User: The target is an mCpol domain-containing protein from Actinomadura.

Target sequence: MMYAHFDGDDIGPKLELMLLDDDDDSARSYSHSISQALAWVREYMTNKGATVVVAGGDDLVARWPSNFVTIDDIEYMRSGFFETCGRTLSVGVGSRASEAASNLRRAKLQGKNQIVSAVVSFNQG

Starting nanobody, numbered sequentially: EVQLLESGGGLVQAGDSLRLSCAASGRTSINLAMGWFRQAPGKEREFVAAINLISGKTYYADSVKGRFTISRDNAKNTVYLQMNSLKPEDTAIYYCAALGPTSSSGSLSNFKPLYWGQGTQVTVSS

This is the structural model for those sequences.
């Protein structure tokens, strides 16, 4: 069983700047685009046979049997997220939810916009 | 596992309009974008227009900006290319494509064609 934790990068700071500039139309459009991009990632994962464990406003936790979702699938979703909303997506992958969360934290600390996984077969993948 | 069916090509006069359609079937829920490419005899296949199926954002080659409009009908899994003010230079086979982002690390420059339709001929006579 594999787990992934997806989290949008710097979602809050960009939204905050729009609101500080009193540009609430852009803030609304931006917020909607984040929601649309995550919804698409959720649909992609479900179509690949993954189970969505948690769906947050700017994050997503999913699990799948080995080989249902590949590293290329994760890169495809990261690229589609960026193309849809203009923000990057960091991902932590592991054999448990706690490991995926820890790897996501490493991705964030290592500069964001990346996948971190300790599972060798997934990384070869 | 995505099939694309183009329609709407034909022979028209310069200055006329034409609307192409592309219906997608199969595993369409995972598609990010769809678009149109064209190929004139003896030339390389070139990008024309694309639309992100999620956001509705559109992209156009400089040669067609202001004359062509891409749109979508998600309920029908169909995209359209409205071609106005047609010129003889627009004569080509027009291919529909299902598109993904490029897989370049950290960079999204252009769409990557994943699946192609069979093409529809557009001929614009002077």
């Amino acid at each position: 069983m594999m787990y992934a934790h997806f989290d949008g990068d710097d979602i809050g700071p960009k939204l905050e700047l729009m609101l500080l500039d009193d540009d609430d139309d852009s803030a609304r459009s931006y917020s909607h685009s984040i929601s649309q991009a995550l919804a698409w990632v959720r649909e992609y994962m479900t179509n690949k046979g993954a189970t969505v464990v948690v769906a947050g406003g700017d994050d997503l936790v999913a699990r799948w049997p080995s080989n249902f979702v590949t590293i290329d699938d994760i890169e495809y979703m990261r690229s589609g997220f960026f193309e849809t909303c203009g923000r990057t997506l960091s991902v932590g992958v592991g054999s448990r939810a706690s490991e995926a969360a820890s790897n996501l934290r490493r991705a964030k600390l290592q500069g964001k916009n990346q996948i971190v996984s300790a599972v060798v077969s997934f990384n070869q993948g | 596992e995505v099939q694309l069916l183009e329609s709407g090509g034909g022979l028209v006069q310069a200055g006329d309009s034409l609307r192409l359609s592309c219906a997608a079937s199969g595993r369409t829920s995972i598609n990010l974008a769809m678009g149109w490419f064209r190929q004139a005899p003896g030339k390389e296949r070139e990008f024309v227009a694309a639309i992100n199926l999620i956001s509705g954002k559109t992209y156009y080659a400089d040669s067609v900006k202001g004359r062509f409009t891409i749109s979508r009908d998600n309920a029908k899994n169909t995209v359209y290319l409205q071609m106005n003010s047609l010129k003889p230079e627009d004569t080509a086979i027009y291919y529909c494509a299902a598109l993904g982002p490029t897989s370049s690390s950290g960079s999204l420059s252009n769409f990557k064609p994943l699946y192609w339709g069979q093409g529809t001929q557009v001929t614009v006579s002077s």

Advisor: All structures and outcomes here are model predictions, not experimental findings.

User: The first step is Ser55Tyr in the binder's CDR2, where serine only grazes target Gln36 and Thr84. What happens?

Advisor: Predicted binding is reduced. No reliable pose emerges, so the cause is uncertain, though the ring may lack room.

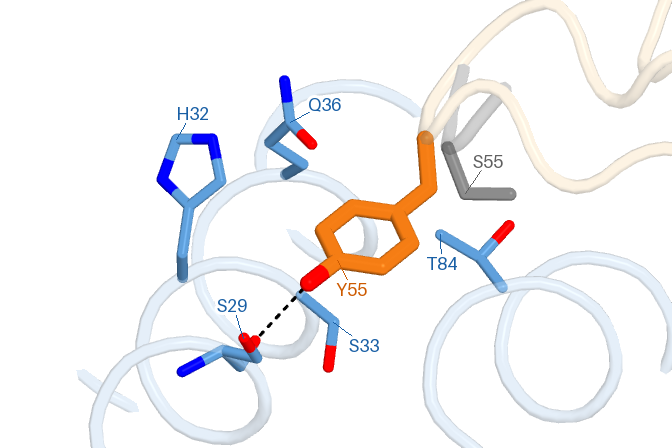
Ser55Tyr near target Gln36 and Thr84, with the old side chain gray, the new one orange and target residues blue. Throughout, dashed lines are the polar contacts of just the one model drawn; a bond that most other predictions lack is treated as absent in the text.

User: Binder Ile54 rests against target Gln36, Trp40 and Thr84, and its backbone hydrogen-bonds to Gln36. What does Ile54Thr do?

Advisor: The predicted effect is negative. Threonine keeps the other contacts but loses Trp40, suggesting that this smaller, more polar side chain covers the aromatic surface poorly.

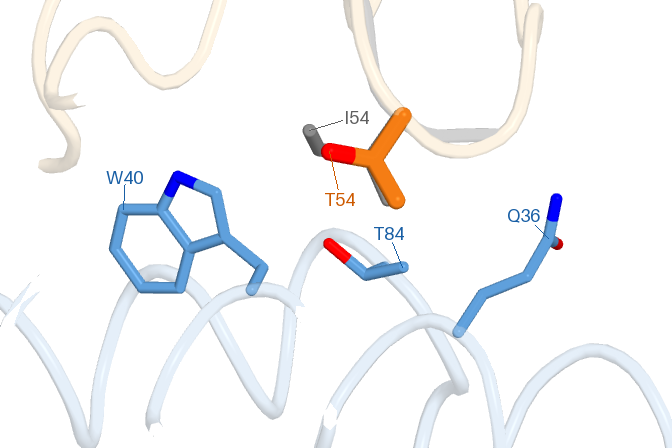
Ile54Thr with target Gln36, Trp40 and Thr84.

User: What about Asn31Ala in CDR1? The asparagine just brushes target Trp40.

Advisor: Predicted binding is improved, and Ala31 enters the parent sequence. Alanine also hardly meets Trp40, but binder Ser29 gains a backbone hydrogen bond to it. The benefit may be indirect, with a smaller side chain letting the loop settle.

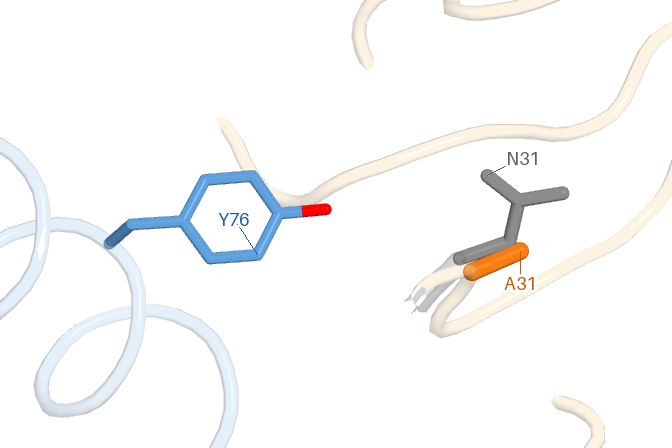
Asn31Ala with target Tyr76.

User: Next is Tyr59Ala. This CDR2 tyrosine hydrogen-bonds to target Glu83.

Advisor: This replacement sharply reduces predicted binding. Alanine makes no lasting contact, and binder Leu32 also loses its packing against Glu83. The tyrosine hydroxyl probably holds the glutamate where other binder residues can meet it.

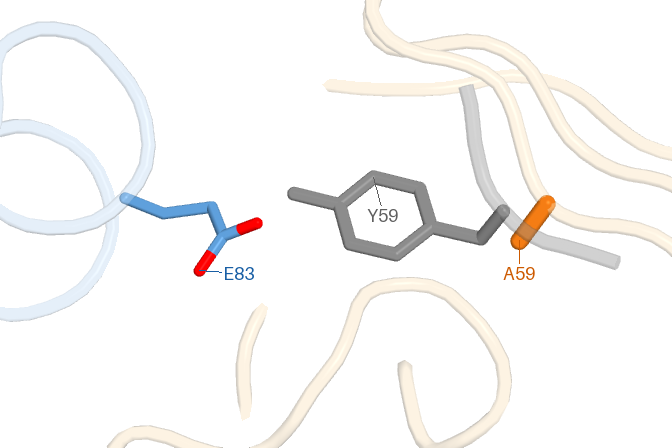
Tyr59Ala with target Glu83.

User: In the parent sequence, Ser55 lies at the edge of target Thr84. How does Ser55Thr fare?

Advisor: The predicted effect is strongly negative. Threonine does pack against Thr84, but the hydrogen bond from binder Asn52 to Thr84 disappears. Together with the tyrosine result, this suggests that extra bulk here disturbs its surroundings.

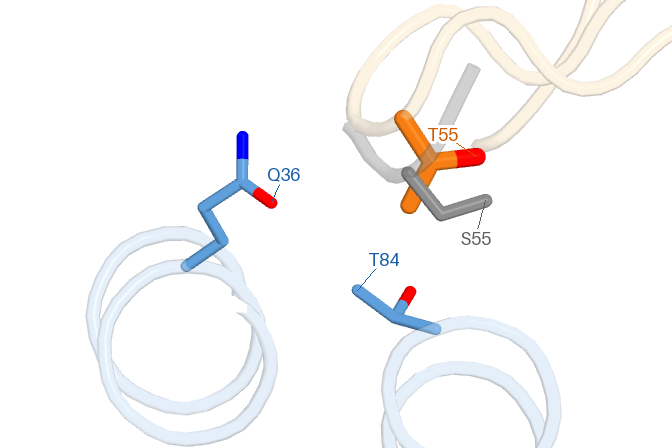
Ser55Thr with target Gln36 and Thr84.

User: Ser29 in CDR1 hydrogen-bonds to target Asn47, touches Glu43 and bonds to Trp40 through its backbone. What follows from Ser29Leu?

Advisor: Predicted binding is reduced. Leucine finds no stable contact, and binder Arg27 loses its hydrogen bond to the backbone of target Asn47. A small hydroxyl-bearing residue seems better suited to this polar patch.

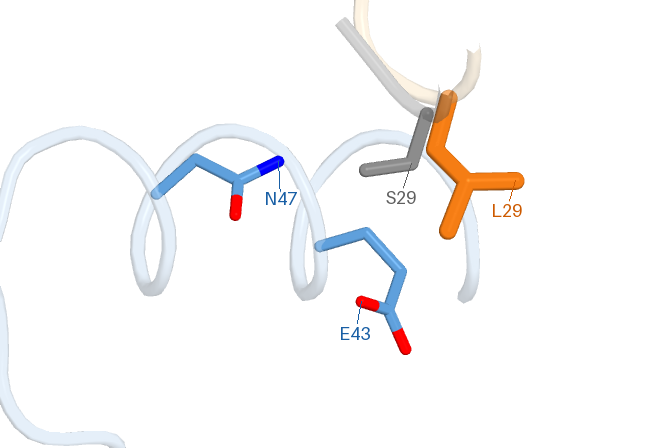
Ser29Leu with target Glu43 and Asn47.

User: Pro101 in CDR3 sits against target Tyr76, Ser79 and Gly80. What does Pro101Arg do?

Advisor: It greatly reduces predicted binding, and the complex has no dependable pose. Glycine leaves the target helix's backbone exposed, and that close surface probably suits a compact ring better than a long, charged chain.

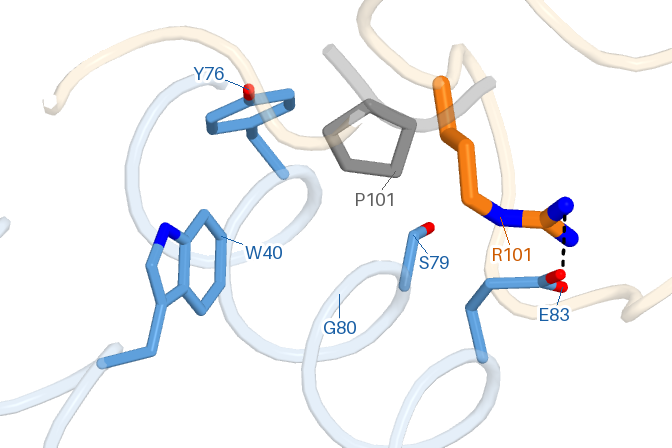
Pro101Arg with target Trp40, Tyr76, Ser79, Gly80 and Glu83.

User: And Leu32Phe? This CDR1 leucine nestles among target Trp40, Gly80 and Glu83.

Advisor: The predicted effect is negative, and large. With no trustworthy pose, the new contacts are unknown. Phenylalanine is also hydrophobic, so its broader, rigid shape is the likely problem.

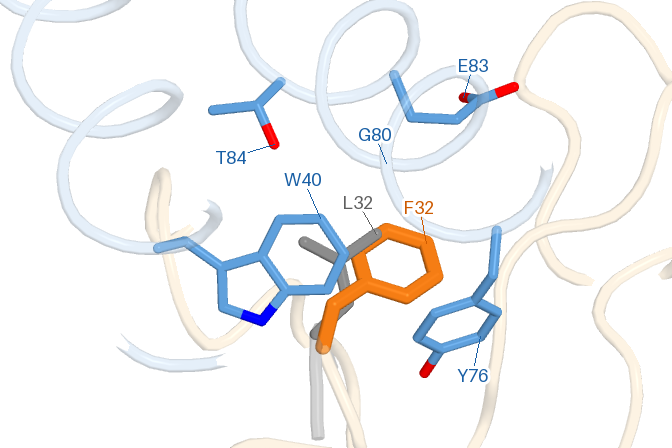
Leu32Phe with target Trp40, Gly80, Glu83 and their neighbors.

User: Phe111 in CDR3 leans on target Glu83. What happens with Phe111Val?

Advisor: Predicted binding is much reduced, and the binder cannot be placed with confidence. Valine may be too short to cover the glutamate's carbon chain as the ring does.

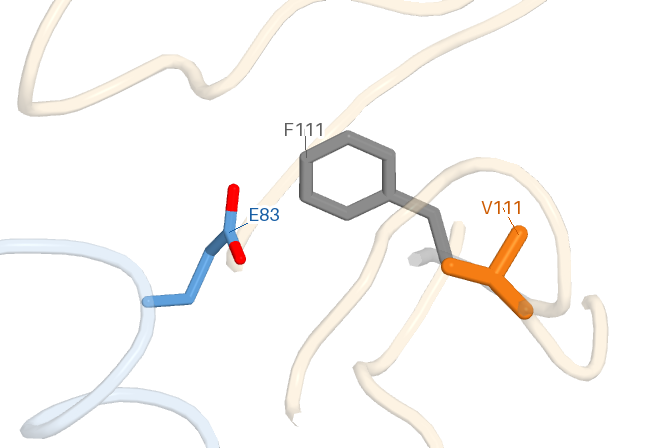
Phe111Val with target Glu83.

User: How about Pro101Asn, at the binder proline that meets target Tyr76, Ser79 and Gly80?

Advisor: This step has a strongly negative predicted effect and gives no reliable pose. Asparagine is much smaller than arginine, so length alone is an unlikely explanation. Proline's nonpolar ring or its restraint on the backbone may be what matters.

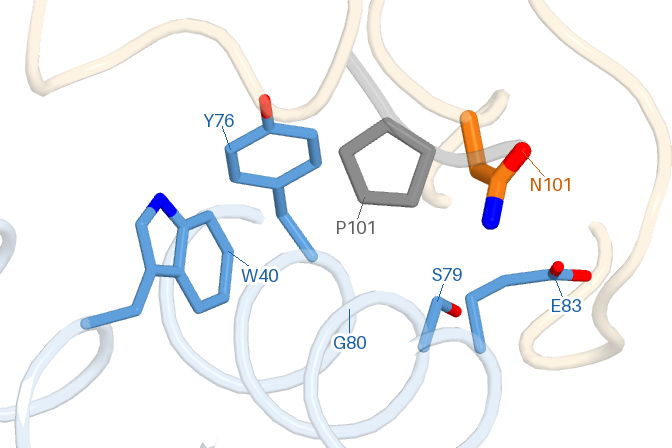
Pro101Asn with target Trp40, Tyr76, Ser79, Gly80 and Glu83.

User: Binder Ile54 still contacts target Gln36, Trp40 and Thr84. What does Ile54Trp do?

Advisor: It improves predicted binding, so Trp54 joins Ala31 in the parent sequence. Tryptophan keeps the backbone bond to Gln36 and the packing against Gln36 and Trp40, and trades Thr84 for target Ala39 and Glu43. Broader coverage of this helix apparently outweighs the loss of a backbone hydrogen bond from binder Ile30 to target Tyr76.

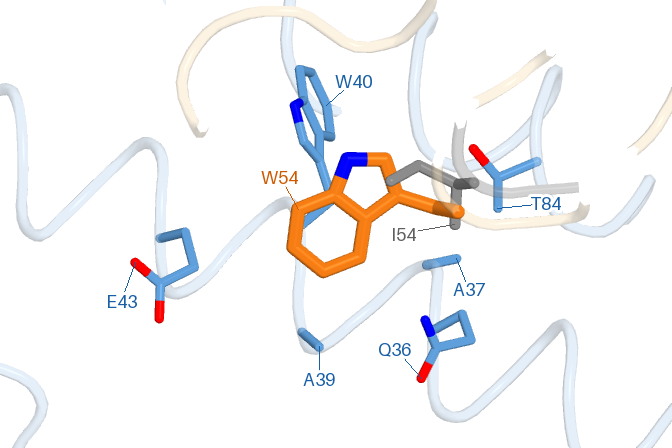
Ile54Trp with target Gln36, Ala39, Trp40, Glu43 and Thr84.

User: With that tryptophan spanning target Gln36, Ala39, Trp40 and Glu43, what about Trp54Leu?

Advisor: Predicted binding is reduced. Leucine keeps the backbone bond but packs only against target Trp40 and Thr84. Binder Ile30 regains its bond to target Tyr76 and loses contact with Asn47. Leucine seems to lack the reach of the indole ring.

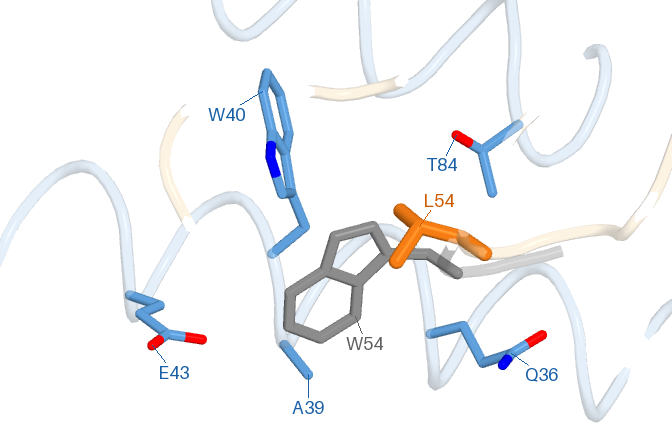
Trp54Leu with target Gln36, Ala39, Trp40, Glu43 and Thr84.

User: Gly100 in CDR3 scarcely reaches target Tyr76. How does Gly100Leu fare?

Advisor: The predicted effect is positive, and the parent sequence takes on Leu100. Leucine packs against target Tyr44. Binder Ile30 gains contact with Tyr44 and a backbone hydrogen bond to target Trp40, while binder Ser29 gains a hydrogen bond to target Glu43. The added hydrocarbon probably fills a gap and helps seat CDR1.

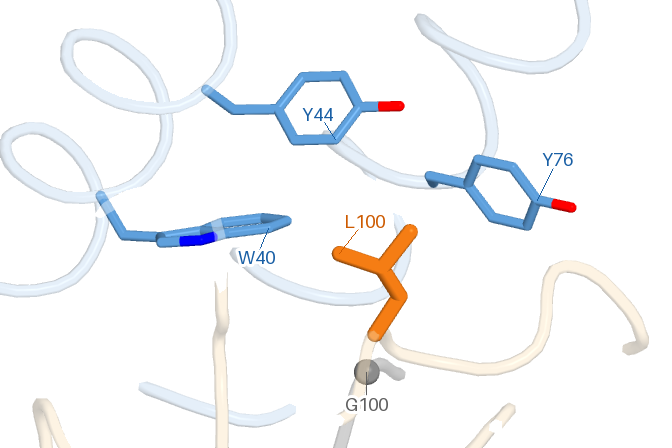
Gly100Leu with target Trp40, Tyr44 and Tyr76.

User: Binder Trp54 now lies against target Ala39, Trp40 and Glu43, with its backbone bonded to Gln36. What does Trp54Arg do?

Advisor: The replacement reduces predicted binding. Arginine retains the backbone bond and the Ala39 and Trp40 contacts, but loses Glu43 despite their opposite charges. A broad, flat ring appears to count for more here than charge.

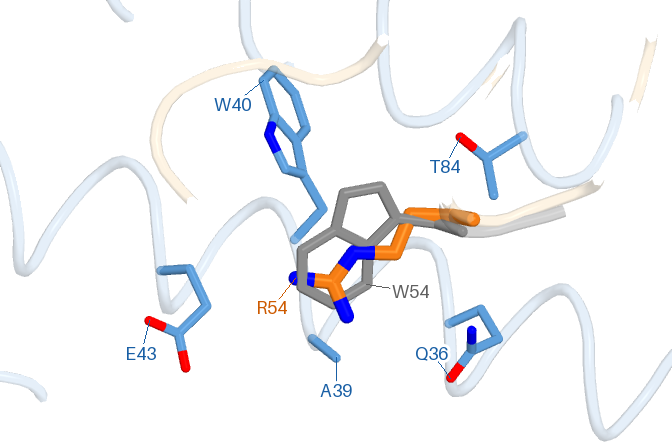
Trp54Arg with target Gln36, Ala39, Trp40, Glu43 and Thr84.

User: Binder Pro101 now touches target Trp40, Tyr76, Ser79 and Gly80. What about Pro101Val?

Advisor: Predicted binding is heavily reduced. Valine meets only target Ser79 and Glu83, and the CDR1 contacts gained with Leu100 vanish. Since charged, polar and nonpolar replacements all fare poorly, proline's particular shape and rigidity are probably important.

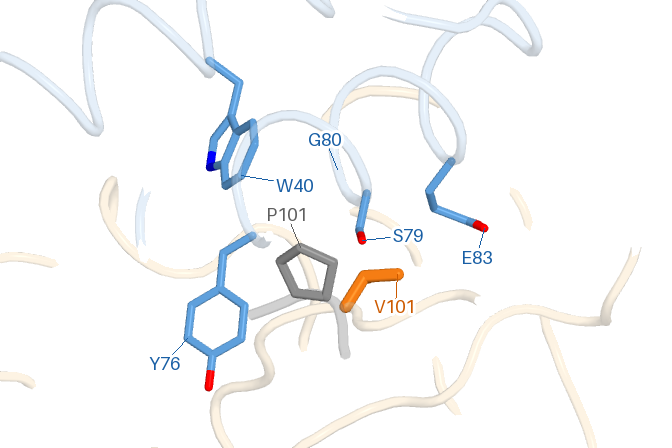
Pro101Val with target Trp40, Tyr76, Ser79, Gly80 and Glu83.

User: Which design is best overall?

Advisor: The one carrying Asn31Ala, Ile54Trp and Gly100Leu. Its predicted binding is greatly improved over the start, and its interface is modelled with confidence.

Final sequence: EVQLLESGGGLVQAGDSLRLSCAASGRTSIALAMGWFRQAPGKEREFVAAINLWSGKTYYADSVKGRFTISRDNAKNTVYLQMNSLKPEDTAIYYCAALLPTSSSGSLSNFKPLYWGQGTQVTVSS

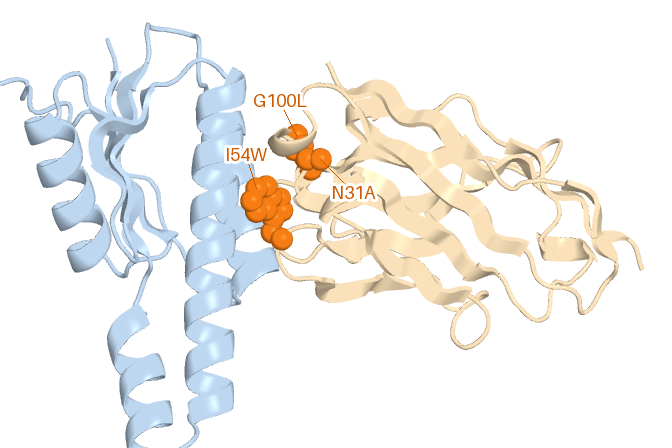
The final complex, with the target pale blue, the binder pale orange and binder side chains Ala31, Trp54 and Leu100 as orange spheres.

User: What does this target want from a binder?

Advisor: The predictions favor closely fitted nonpolar side chains over the target helices bearing Trp40, Tyr44 and Gly80. On the binder, that means leucine at 32, proline at 101, a broad aromatic at 54, and aliphatic residues at 30 and 100.

Around these, they favor hydrogen bonds from binder Ser29 to target Glu43 and Asn47, from binder Asn52 to target Thr84, and from binder Tyr59 to target Glu83, which binder Phe111 also covers. Small residues suit binder positions 31 and 55, with alanine and serine preferred respectively.

They argue against enlarging the binder's Ser55 or Leu32, trimming the rings from Trp54, Tyr59 or Phe111, putting a bulky hydrophobic residue at 29, or giving up Pro101.